Minibinder design against an Lrp/AsnC family regulator

A methionine on a helix of the target, an Lrp/AsnC family transcriptional regulator from Tateyamaria sp., offered a flexible, nonpolar foothold for a 93-residue minibinder. All structures and outcomes here are predictions drawn from modeled interfaces, not measurements.

Target sequence: MEKLDNQDAKILRELQRDASLSLDQLADAIGLSRNACWRRVRAMDEAGIITGRVALVDPSAVGLGLMVFMQVRTHSHDPDWQTKFRTATQTISGILSVYRMTGDLDYLIRARVADMAGYDALYQQLIHLVPIADVSASFVMEEIKDTTALPL

Starting binder: GLVPVEFTRKQVELAIEIAEFFSRRVRSPRIRRRLREAARRYRRLLASGDRTLEAPPVSSLKPFSPDDTAEERLDLSVDRLEAGVFEIGLRVQ

Initially, the binder's first helix lay against that methionine, M116, and nearby L66 and F139. Binder residues 86 to 92 ran alongside a target strand, making backbone hydrogen bonds from F139 to A133. Each round changed the current lead, at first this starting design.

1. F21I/F64L/R73Y/R91Y was predicted to be strongly deleterious. Binder F21 had rested on target M116, A117 and D120, F64 had touched target S136, and both arginines had formed salt bridges with target D134. Losing that charge pairing may have mattered, but the variant could not be placed reliably.

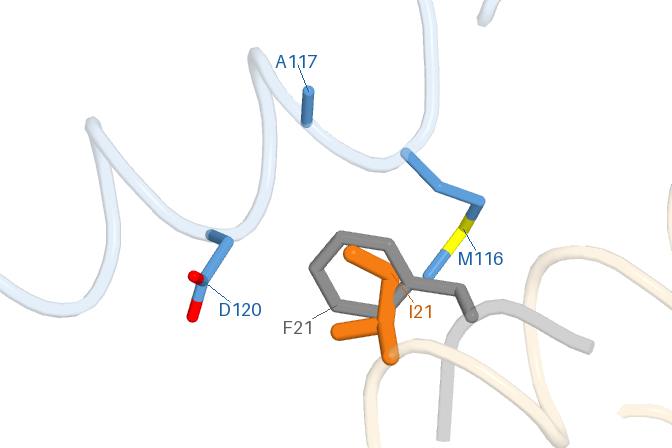
F21I beside target M116, A117 and D120, with the old side chain gray, the new one orange and target residues blue. Here and below, any dashes link polar atoms that lie close in one sampled model; some don't hold up in repeat predictions, and the text doesn't count them.

2. L14N/E17Y/I18T/R91M was predicted to destabilize the complex severely. Binder L14 and I18 had covered target L66, M116 and F139, and E17 had hydrogen-bonded to the M116 backbone. No dependable model emerged, though polar replacements plausibly suited this greasy patch poorly, and methionine could not preserve the salt bridge to target D134.

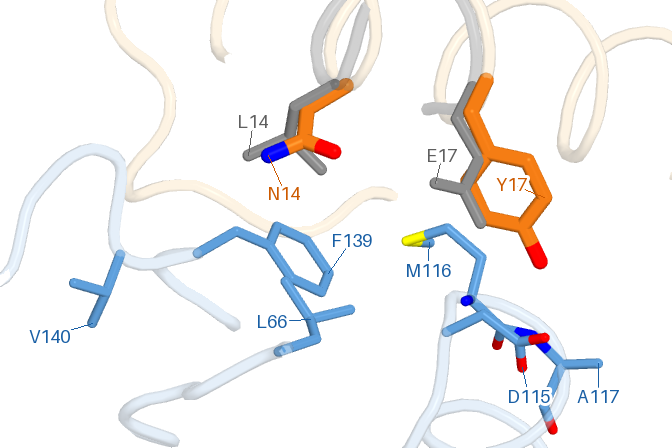
L14N/E17Y laid onto the earlier design's pose, near target L66, M116 and F139.

3. For E17L/E87Q/I88L, the prediction was strongly deleterious. Leucine lacks both the hydrogen-bonding side chain of binder E17 and the strand-favoring β-branch of I88, which had leaned on target F139. Binder E87 had only grazed the target. The binding geometry was uncertain, leaving the cause open.

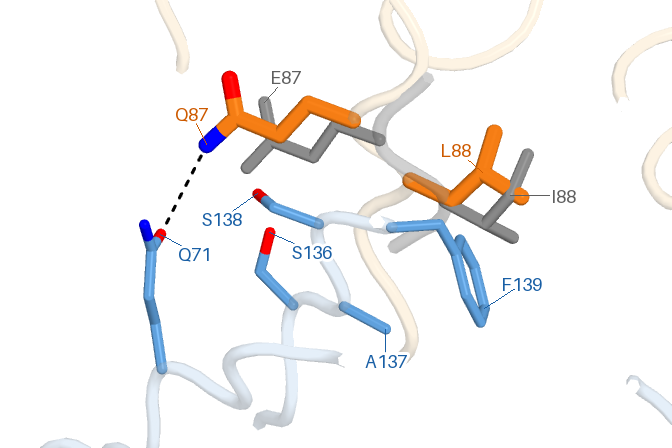
I88L/E87Q near target Q71, S136 and F139.

4. F7N/F86K/I88V/L90F was predicted to be deleterious. Binder F7 and F86 had both contacted target M141, while I88 and L90 had met target F139 and Y123. Replacing the aromatic rings with polar groups may have uncovered the methionine, although no trustworthy arrangement was found.

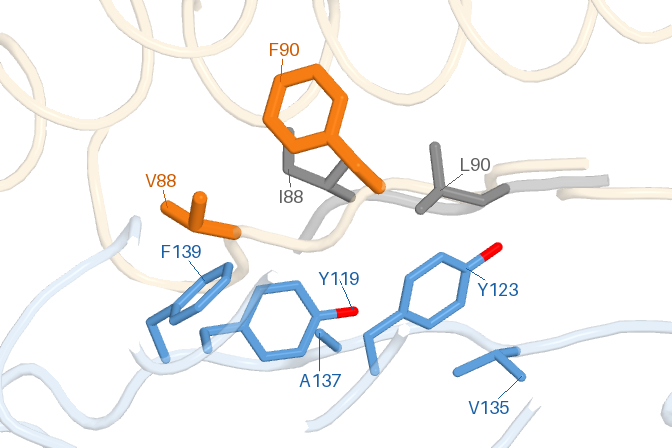
L90F/I88V laid onto the earlier design's pose, near target Y123, V135 and F139.

5. E6R/E82Q was predicted to stabilize the complex and became the current lead. Neither position touched the target consistently before or after, and the binder's R73 came near the target's own R73, a like charge. The contacts did not explain the gain.

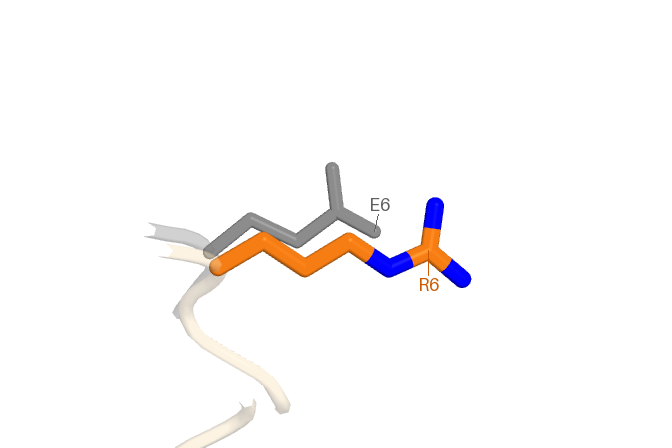
E6R, with no target residue close enough to be drawn.

6. A19G/R51Y/I88V/L90E was predicted to be beneficial and was carried forward. Binder V88 and E90 kept the backbone bonds to target A137 and V135, though position 90 lost its packing against target Y123. Unchanged binder R25 now lay against that ring and formed a salt bridge with target D120, while F22 reached target F139. Positions 19 and 51 stayed outside the interface, so the benefit may have come from these new helix contacts.

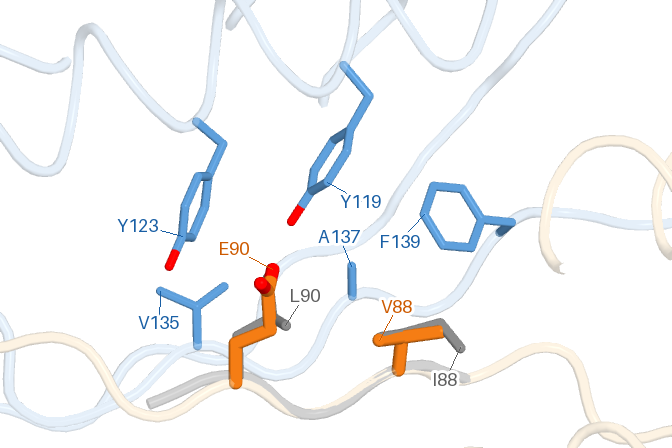
I88V/L90E beside target Y123, V135, A137 and F139.

7. F21V/F22Y/E37A gave a new lead, being predicted to stabilize the complex. Binder V21 still met target M116 and D120, Y22 still covered target M116 and F139, and position 37 made no lasting contact. Binder L14, F86 and R91 gained packing against target M116, F139 and D134, respectively, suggesting a closer overall fit.

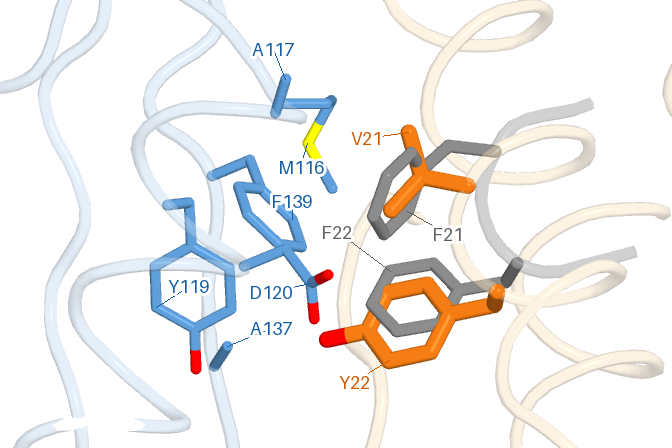
F22Y/F21V near target M116, D120 and F139.

8. L14F/E17R/E90F was predicted to be highly deleterious. The larger binder F14 reached target F139 and M141, but binder I18 lost its packing on the former and F7 on the latter, consistent with crowding. Binder Q11 and position 17 lost hydrogen bonds to the target backbone, as did position 90, whose new ring merely brushed target Y123.

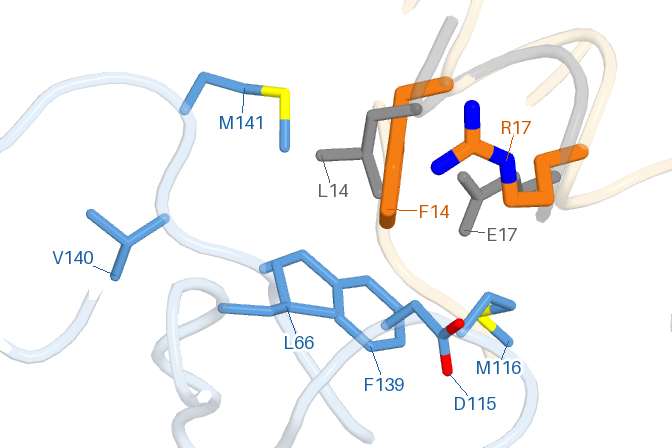
L14F/E17R near target L66, M116, F139 and M141.

9. R25K/P66E/R91N was predicted to destabilize the complex greatly. Binder K25 kept the salt bridge to target D120 but left Y123, perhaps because lysine lacks arginine's flat guanidinium group. Binder N91 gave up the salt bridge to target D134, while E66 brought a like charge near that aspartate. Binder V92 also lost its backbone bond to target A133.

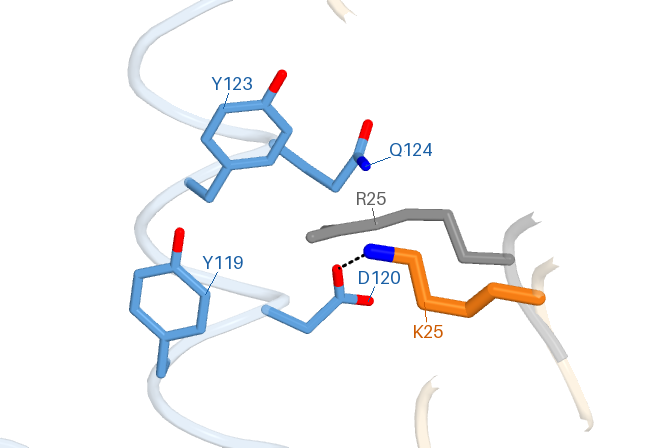
R25K near target D120 and Y123.

10. With Y22F/F86I/E90V, a large destabilization was predicted. Binder Y22 had covered target M116 and F139, F86 had spanned target F139 and M141, and E90 had paired with the target V135 backbone. Isoleucine may have been too small to replace the ring, but without a credible model this remained conjecture.

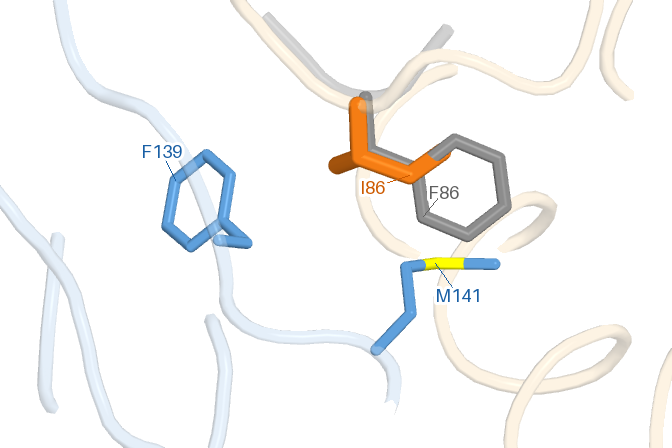
F86I beside target F139 and M141.

11. E17Q/R73L/G89R was predicted to be beneficial and became the current lead. Binder Q17 preserved the hydrogen bond to the target M116 backbone without carrying a charge near acidic D115. Binder R89 packed against target S136, which glycine had scarcely reached. Binder L73 gave up its salt bridge to target D134, which was evidently dispensable in this combination.

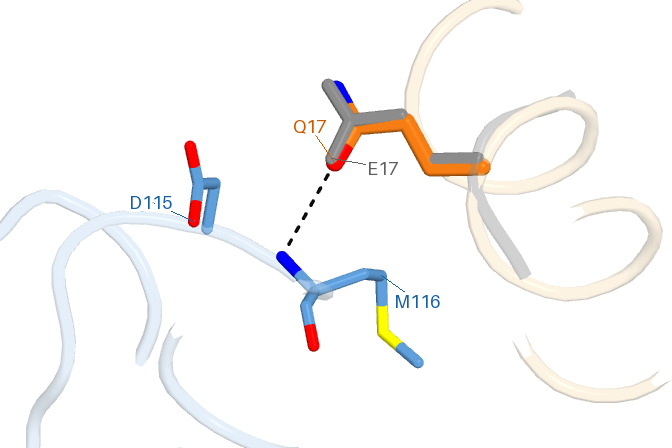
E17Q beside target D115 and M116.

12. Y22F/V88F/R89G/V92L was predicted to destabilize the complex. Binder F22 and F88 kept their predecessors' contacts, but glycine surrendered the packing on target S136. Binder L92 retained target I127 and I132 while losing side-chain contact with A133, D134 and V135, suggesting that compact valine fitted this corner better.

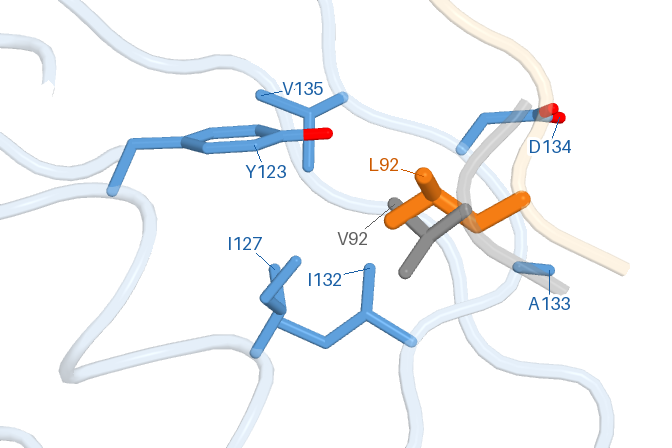
V92L near target I127, I132, A133, D134 and V135.

13. L35F/L74W/E87Q was predicted to be beneficial and was retained. Binder Q87 hydrogen-bonded to target S136, as glutamate had, and neither new aromatic residue engaged the target steadily. The contacts left the improvement unexplained, though they indicated that Q87 could be accommodated despite the result of round 3.

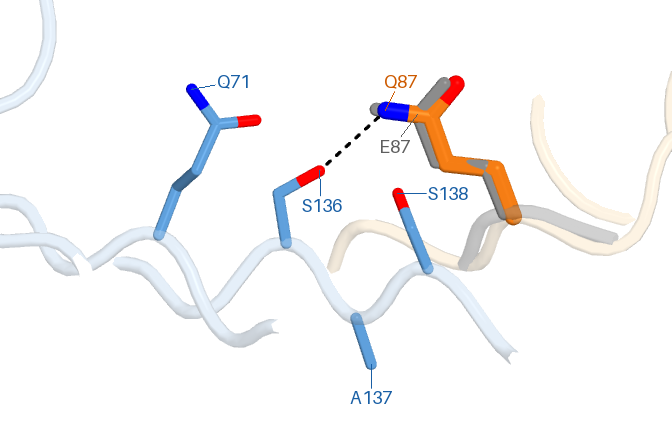
E87Q near target Q71 and S136.

14. Y22T/R25K/R91L/V92N was predicted to be severely deleterious. Binder T22 hardly reached target M116 and no longer covered F139, and K25 again left target Y123. Binder L91 could not form the salt bridge to target D134, although R89 took one up. Polar N92 hydrogen-bonded to the target I132 backbone but packed only against I127, probably a poor exchange at a nonpolar site.

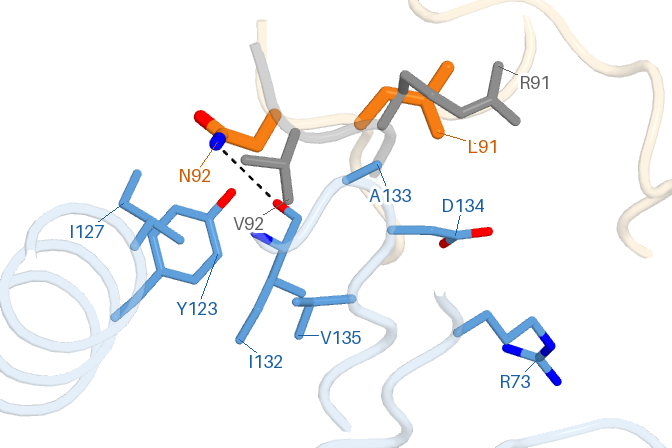
V92N/R91L near target I127, I132, A133 and D134.

15. F7Y/R25M/F86L was predicted to destabilize the complex sharply. Binder Y7 still touched target M141. Binder M25 kept contact with target Y123 but lost the salt bridge to D120, and L86 retained target M141 and its backbone bond while losing packing against F139. Either loss could have contributed.

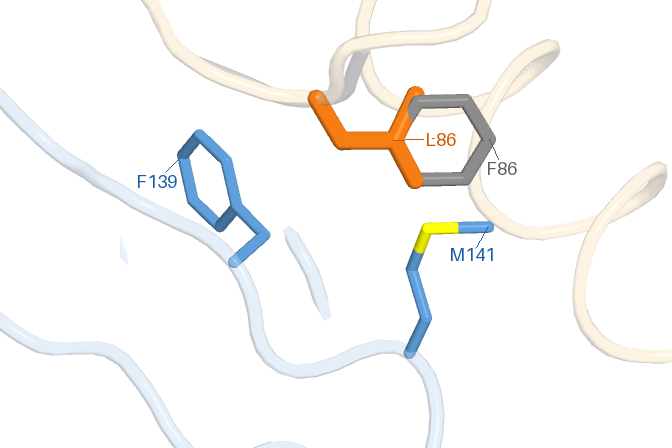
F86L beside target F139 and M141.

The best design was the lead from round 13, combining the changes of rounds 5, 6, 7, 11 and 13. It had a confidently modeled interface and was predicted to bind far better than the start.

Final binder: GLVPVRFTRKQVELAIQIGEVYSRRVRSPRIRRRFRAAARRYRRLLASGDYTLEAPPVSSLKPFSPDDTAEELWDLSVDRLQAGVFQVRERVQ

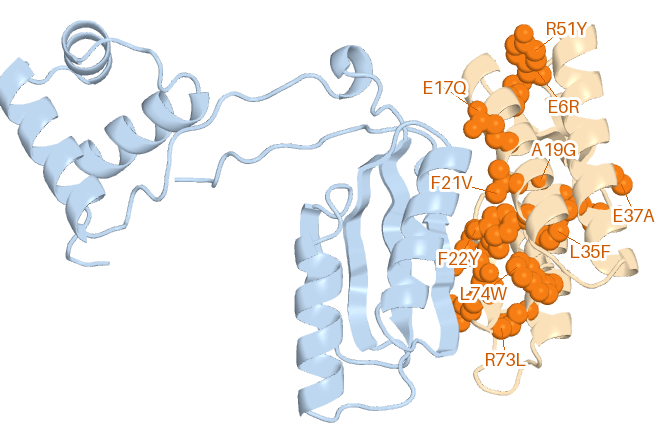
The final complex, with the target pale blue, the binder pale orange and side chains that differ from the start as orange spheres.

Because changes always came in groups, preferences at single positions remained inferences. The predictions favored a binder strand paired with the target backbone from A133 to F139, with valines at 88 and 92, the latter against target I127 and I132. Between these, glutamine at 87 and arginine at 89 hydrogen-bonded to target S136, and glutamate at 90 to target Y123. Over target L66, M116, F139 and M141, they favored nonpolar or aromatic cover from binder F7, L14, I18, V21, Y22 and F86, with Q11 and Q17 bonding to the target backbone.

They also favored arginine at binder position 25, serving both target D120 and Y123, and at 91, facing target D134. The changes to avoid, on these predictions, were replacing either arginine or F86, adding bulk at 14, 88 or 92, and putting small polar side chains on the hydrophobic patches.